Client: What is the target, and where does the binder sit?

Consultant: The target comes from vitellogenin-6, a yolk protein precursor of Caenorhabditis elegans. The site spans strands and loops, mixing acidic residues and lysines with a small hydrophobic patch. All structures and binding effects here, however believable, are computed rather than measured.

Client: Here is the target: ANCVVKSTKINTFDQVAYRNQFTPCYSVLAKDCGSEKSEPRFVVLMKKINEKKEWKNVKVVYGENEIEMYKTEEGLICRVNGEEIEYQPESEIEKKQYNIIWLNKNTLKFDSDDVTVQFDGVNARIHLSALYRNQQCGLCGHYDNEKETEFYDAENQENTIPKFAKSYLYKDSKCN

The starting nanobody is: AVQLQASGGGFVQPGGSLRLSCAASGFTFDDYAMGWFRQAPGKEREFVSAIRKSSKYMFYAKSVQGRFTISRDNSKNTVYLQMNSLRAEDTATYYCAASKQTPMRAYQIYQYWGQGTQVTVSS

The predicted pose of the binder on its target:
Amino acid sequence: ANCVVKSTKINTFDQVAYRNQFTPCYSVLAKDCGSEKSEPRFVVLMKKINEKKEWKNVKVVYGENEIEMYKTEEGLICRVNGEEIEYQPESEIEKKQYNIIWLNKNTLKFDSDDVTVQFDGVNARIHLSALYRNQQCGLCGHYDNEKETEFYDAENQENTIPKFAKSYLYKDSKCN
Amino acid sequence: AVQLQASGGGFVQPGGSLRLSCAASGFTFDDYAMGWFRQAPGKEREFVSAIRKSSKYMFYAKSVQGRFTISRDNSKNTVYLQMNSLRAEDTATYYCAASKQTPMRAYQIYQYWGQGTQVTVSS
């Protein structure tokens, strides 16, 4: 299943589309909400970093690793646990549990057995294995094959959607 | 009132070891991830290590990987940092901090901070 995340529109794992605006605070796109008692195996986060260019920052927390991808004037940057890695067009950076692949100079892919994130600095595509059915939460929905319960009652969808989206927003000292 | 009390700092020769402790009160310790940061004079505060609330995942700065070990004892509301093979560049004030959020490496996501304990590594 795939979730497609654009600057003002998200198409969830259950093929429900809705409007969303990113802020300078990270929002949870997809998260392991499974049974390992509050310790997610992965969390995929996104925030806006440039108002005029719709540039985003994506952070993937995967096990004991944090992978950050974001656009600059010089191109797409990837940091692994705080250390920048260089563009390498025909190779991948392999770690024990995941790979980071430059699809081209402007597109990165984080690839693992659990989650795959493709990102071009503005838009993201997130793929989850079928093992996460009913075990995922975030702005990409619940991956439960139920379109009508994605955001609660359809009669109040816009009021439900803002509250739903706010519940996945992370505040910090810079993004009040 | 929330309190994070860091202790265990001191003077040590290069190659030596220290164990830092951070005792917490005033909040539900089991609900928080805990982190250690350090700041040397004239430098920015930098990430050292963090541990999730269940101790399943531990995070380390590259500069301390393999030398430092973070752990926690939820029954004592305490997080520890075992620092081995210390080097002069480890000299800094070490701060403990607490967060409910998932990323661990950015200091901005930590809600509560301790006052710090001084570590000096000098021959």
């Amino acid at each position: 299943a795939n979730c497609v995340v654009k600057s003002t529109k998200i198409n969830t794992f259950d093929q429900v589309a809705y409007r969303n605006q990113f802020t300078p605070c990270y929002s949870v796109l997809a998260k392991d909400c499974g049974s390992e008692k509050s310790e997610p195996r992965f969390v995929v986060l996104m925030k806006k970093i440039n108002e005029k260019k719709e540039w985003k920052n994506v952070k993937v927390v995967y096990g004991e690793n944090e992978i950050e991808m974001y656009k600059t004037e010089e191109g797409l940057i990837c940091r692994v646990n705080g250390e920048e890695i260089e563009y390498q067009p025909e190779s991948e950076i392999e770690k024990k549990q995941y790979n980071i692949i430059w699809l081209n100079k402007n597109t990165l892919k984080f690839d693992s057995d659990d989650v795959t994130v493709q990102f071009d600095g503005v838009n993201a595509r997130i793929h989850l294995s079928a093992l996460y059915r009913n075990q995922q939460c975030g702005l990409c929905g619940h991956y439960d094959n139920e379109k009508e319960t994605e955001f609660y009652d359809a009669e109040n969808q816009e009021n439900t959607i803002p509250k739903f989206a706010k519940s996945y927003l992370y505040k910090d000292s810079k993004c009040n | 009132a929330v309190q994070l009390q860091a202790s265990g700092g001191g003077f040590v020769q290069p190659g030596g070891s220290l164990r830092l402790s951070c005792a917490a009160s005033g909040f539900t310790f089991d609900d928080y991830a805990m982190g250690w940061f350090r700041q040397a004079p004239g430098k920015e505060r930098e990430f050292v290590s963090a541990i999730r609330k269940s101790s399943k995942y531990m995070f380390y700065a590259k500069s301390v990987q393999g030398r430092f070990t973070i752990s926690r004892d939820n029954s004592k509301n305490t997080v520890y940092l075992q620092m081995n093979s210390l080097r002069a560049e480890d000299t800094a004030t070490y701060y403990c901090a607490a967060s409910k959020q998932t990323p661990m490496r950015a200091y901005q996501i930590y809600q509560y901070w301790g006052q710090g304990t001084q570590v000096t590594v000098s021959s």

Consultant: Numbering runs sequentially along each chain, not by an antibody scheme. Each trial makes a replacement in the template, the best nanobody so far.

Client: What does Gln108→Arg do in CDR3? The glutamine lies against target Asp172 and Lys174, and shares a backbone hydrogen bond with Ser173.

Consultant: It ranks far lower. No reliable pose emerges, so contacts cannot explain why.

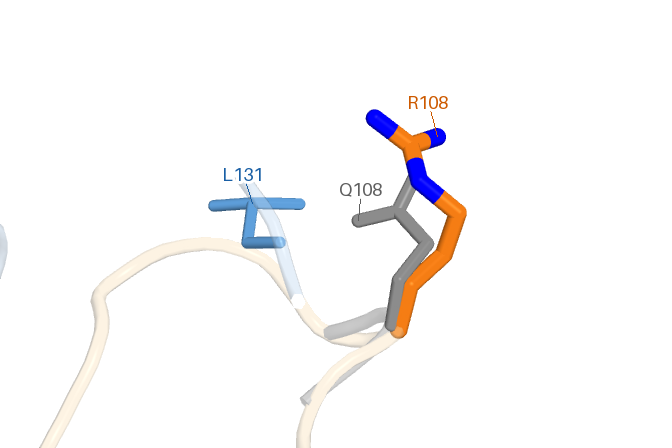
Gln108→Arg near target Leu131, with the old binder laid onto the new pose, the old side chain gray, the new one orange and the target blue. Here and below, any dashes link polar atoms that lie close in one sampled model; the text counts only contacts that most of the models share.

Client: And Gln108→Asp, starting from those same contacts?

Consultant: It ranks about level, so the glutamine stays. Aspartate forms a salt bridge with target Lys174 and a hydrogen bond with Ser173, but repulsion from neighboring Asp172 may cancel the benefit.

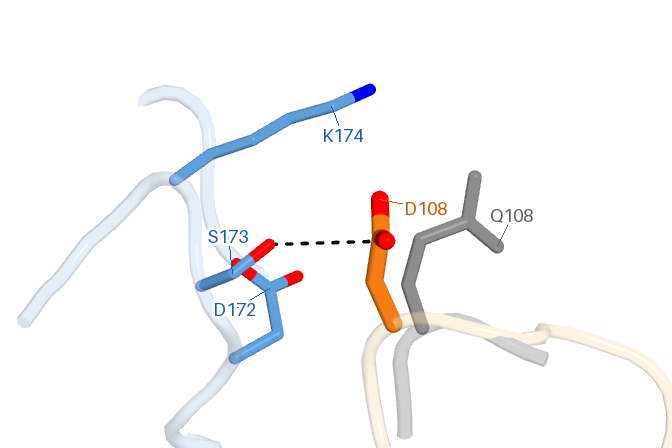
Gln108→Asp with target Asp172, Ser173 and Lys174.

Client: What about Gln108→Tyr, against that same loop?

Consultant: This is predicted to bind better and becomes the template. Tyrosine keeps the glutamine's contacts. Its broad ring may cover the loop more fully without introducing a charge.

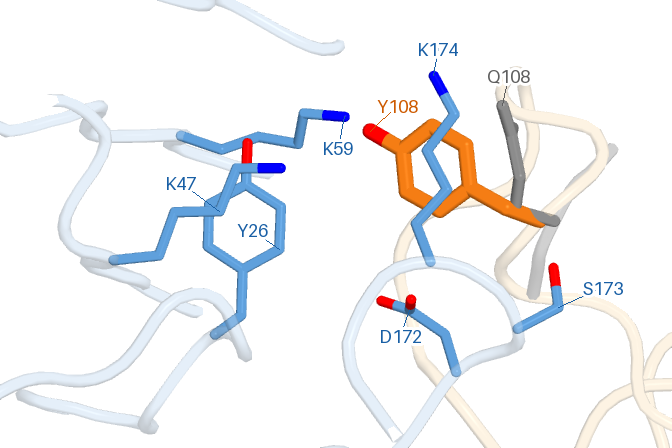
Gln108→Tyr among target residues including Asp172, Ser173 and Lys174.

Client: In CDR3, Thr102 touches target Val43 and hydrogen-bonds to Tyr170. How does Thr102→Trp fare?

Consultant: The ranking hardly moves, and the threonine stays. Tryptophan meets target Pro40, Val43 and Val61, but the hydrogen bond goes, and binder Pro103 loses contact with target Leu45 and Tyr170. Gains and losses plausibly balance.

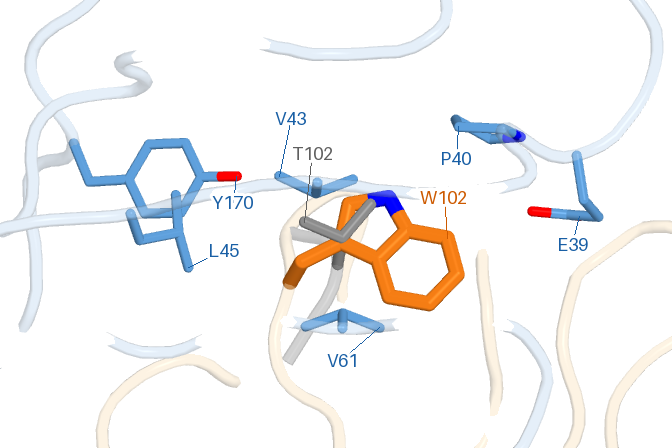
Thr102→Trp among target residues including Pro40, Val43, Val61 and Tyr170.

Client: Lys56, in CDR2, rests against target Glu39. What happens with Lys56→His?

Consultant: Predicted binding is far worse, and the nanobody cannot be placed with confidence. Histidine is shorter and mostly neutral, so losing positive charge near Glu39 is a possible cause.

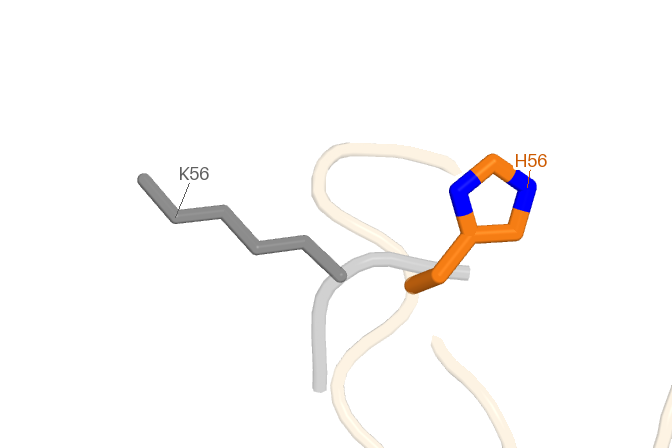
Lys56→His, with the old binder laid onto the new pose.

Client: What of Thr102→Tyr, where the threonine meets target Val43 and Tyr170?

Consultant: It ranks higher and is carried forward alongside Tyr108. The ring contacts target Lys31, Pro40, Val43 and Tyr170. It may fit this patch better than bulkier tryptophan, since binder Pro103 keeps its contact with target Leu45.

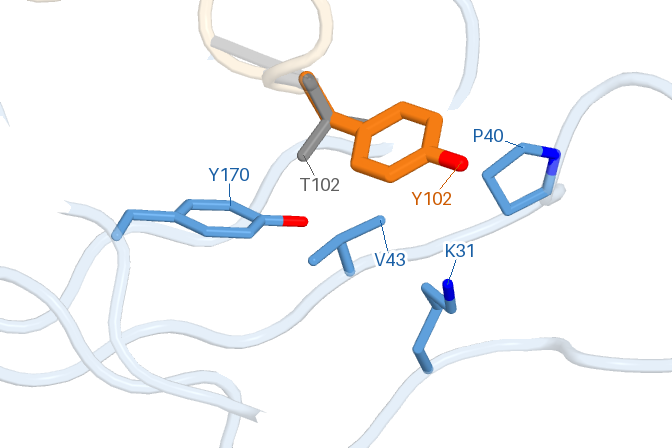
Thr102→Tyr with target Lys31, Pro40, Val43 and Tyr170.

Client: Arg105 in CDR3 lies along target Glu66 and Asn81, its backbone hydrogen-bonded to Glu66. How does Arg105→Ser compare?

Consultant: It ranks far below the template, with no dependable pose. Small, neutral serine presumably cannot supply the reach and charge that suit this acidic spot.

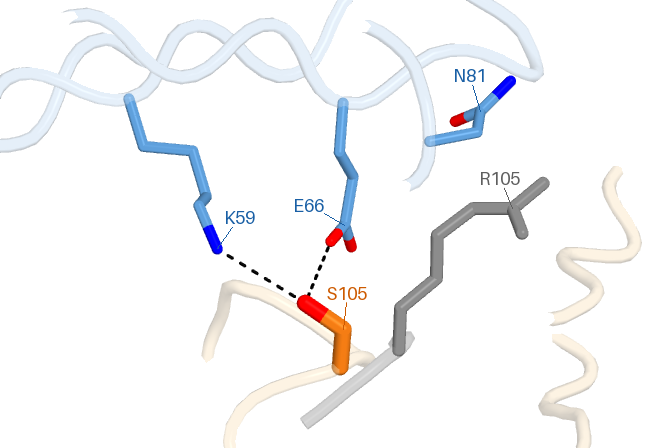
Arg105→Ser with target Lys59, Glu66 and Asn81.

Client: Its neighbor Ala106 has no lasting contact with the target. What does Ala106→Glu give?

Consultant: A design predicted to bind worse. Glutamate forms a salt bridge with target Lys59 but also approaches Glu68, where repulsion may outweigh the gain.

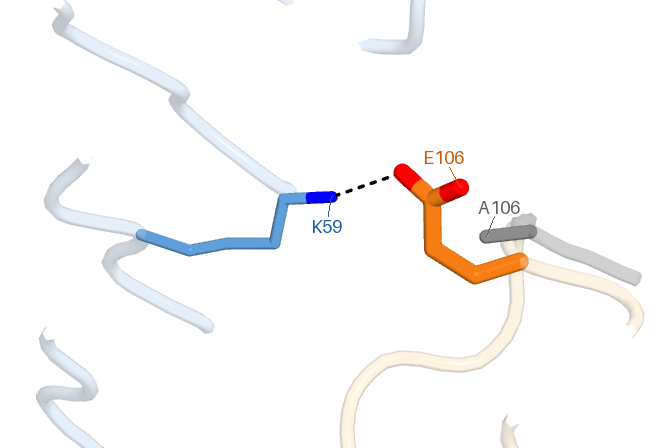
Ala106→Glu with target Lys59.

Client: Met58 in CDR2 hydrogen-bonds through its backbone to target Glu64. What about Met58→Thr?

Consultant: Predicted binding is much the same. Threonine keeps that bond, which probably needs no particular side chain.

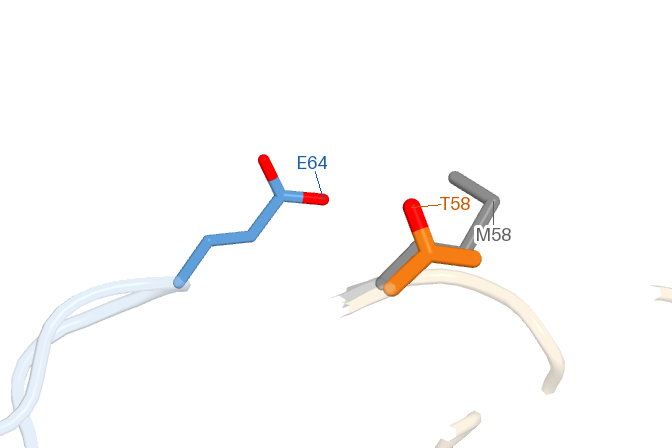
Met58→Thr with target Glu64.

Client: And Met58→Arg, beside the same glutamate?

Consultant: Another near tie, so methionine remains. Arginine makes the backbone bond but no salt bridge, again suggesting that the main chain does the work here.

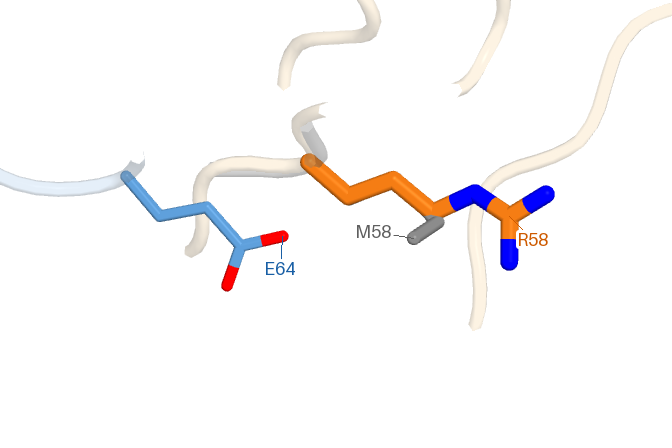
Met58→Arg with target Glu64.

Client: How does Ala106→Asp do, where the alanine lacks a steady partner?

Consultant: It ranks roughly even and is not kept. Aspartate pairs with target Lys59 and shifts the surrounding contacts as glutamate does. Being shorter, it may escape the repulsion from target Glu68.

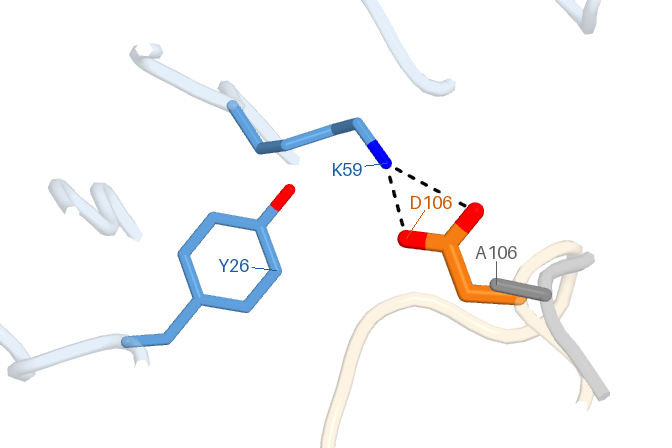
Ala106→Asp with target Tyr26 and Lys59.

Client: And Ala106→Met, at that same position?

Consultant: It ranks slightly higher and joins the template. Methionine lies against target Lys59, perhaps using the lysine's hydrocarbon stem while bringing no negative charge to the area.

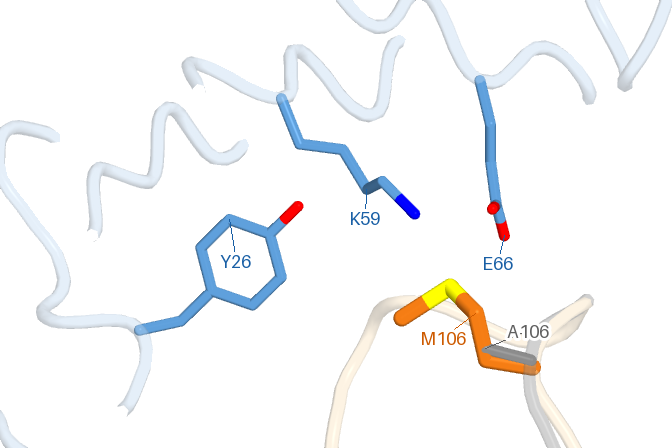
Ala106→Met with target Tyr26, Lys59 and Glu66.

Client: Gln101 in CDR3 touches target Tyr170 and hydrogen-bonds to the backbone of Lys171. What follows from Gln101→Leu?

Consultant: It probably ranks lower, so glutamine stays. Leucine still touches Tyr170 but cannot make the hydrogen bond, and binder Arg52, Lys53 and Ser54 lose polar contacts with target Glu39. Either loss could contribute.

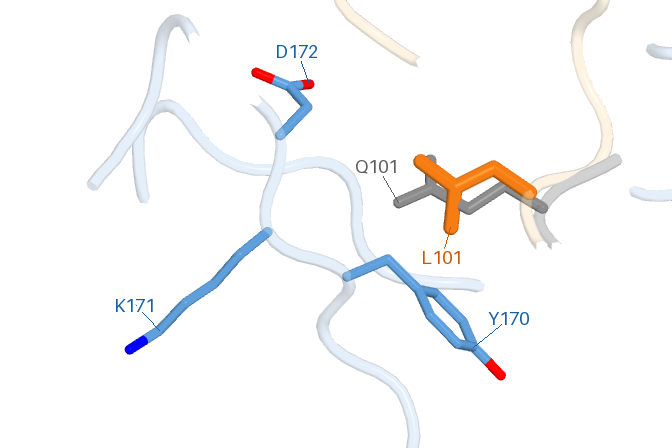
Gln101→Leu with target Tyr170, Lys171 and Asp172.

Client: Tyr107 in CDR3 leans on target Lys174 and hydrogen-bonds to it. How does Tyr107→Gln fare?

Consultant: The ranking is essentially unchanged, and the template stands. Glutamine finds no steady partner, but new contacts may compensate: binder Pro103 and Ile109 reach target Tyr170, and binder Met106 shifts from target Lys59 to Tyr26.

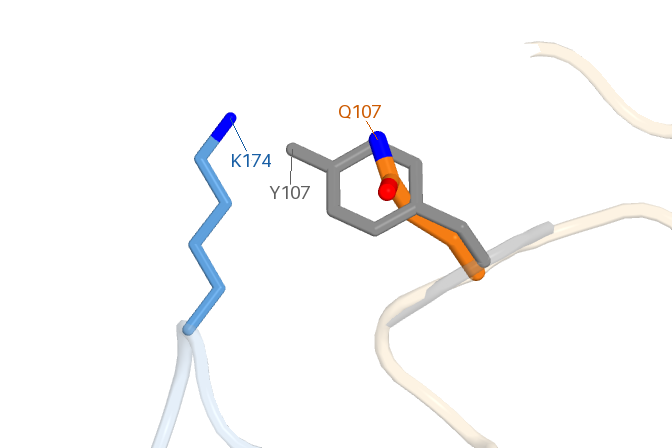
Tyr107→Gln with target Lys174.

Client: Which design is best overall?

Consultant: The one combining Gln108→Tyr, Thr102→Tyr and Ala106→Met. It is predicted to bind far better than the start, with a confidently modelled interface.

Its sequence is: AVQLQASGGGFVQPGGSLRLSCAASGFTFDDYAMGWFRQAPGKEREFVSAIRKSSKYMFYAKSVQGRFTISRDNSKNTVYLQMNSLRAEDTATYYCAASKQYPMRMYYIYQYWGQGTQVTVSS

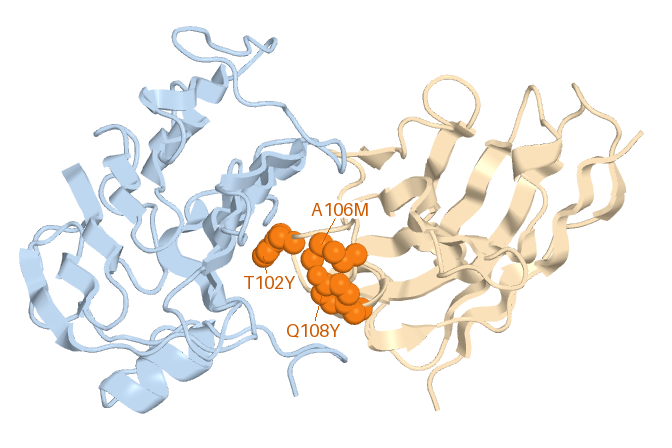
The final complex, with the target pale blue, the binder pale orange, and binder Tyr102, Met106 and Tyr108 as orange spheres.

Client: What does this target want from a binder?

Consultant: The predictions favor large, uncharged side chains at selected CDR3 positions. Tyrosine suits 108, against the target loop from Asp172 to Lys174, and 102, against target Pro40, Val43 and Tyr170. Methionine at 106 adds a little beside target Lys59. Size alone seems insufficient, since tryptophan at 102 brings no gain.

They also favor keeping long, positive side chains near the target's glutamates: binder Lys56 by Glu39 and binder Arg105 by Glu66. Binder Arg52, Lys53, Ser54 and Tyr57 also engage Glu39, though no trial tests them. A hydrogen-bonding side chain at 101 is probably worth keeping, while 58 and 107 tolerate the replacements tried.

The choices to avoid are histidine at 56, serine at 105, arginine at 108 and glutamate at 106. On this surface of mixed charges, adding an acid to pair with a target lysine brings no predicted advantage at either position tried.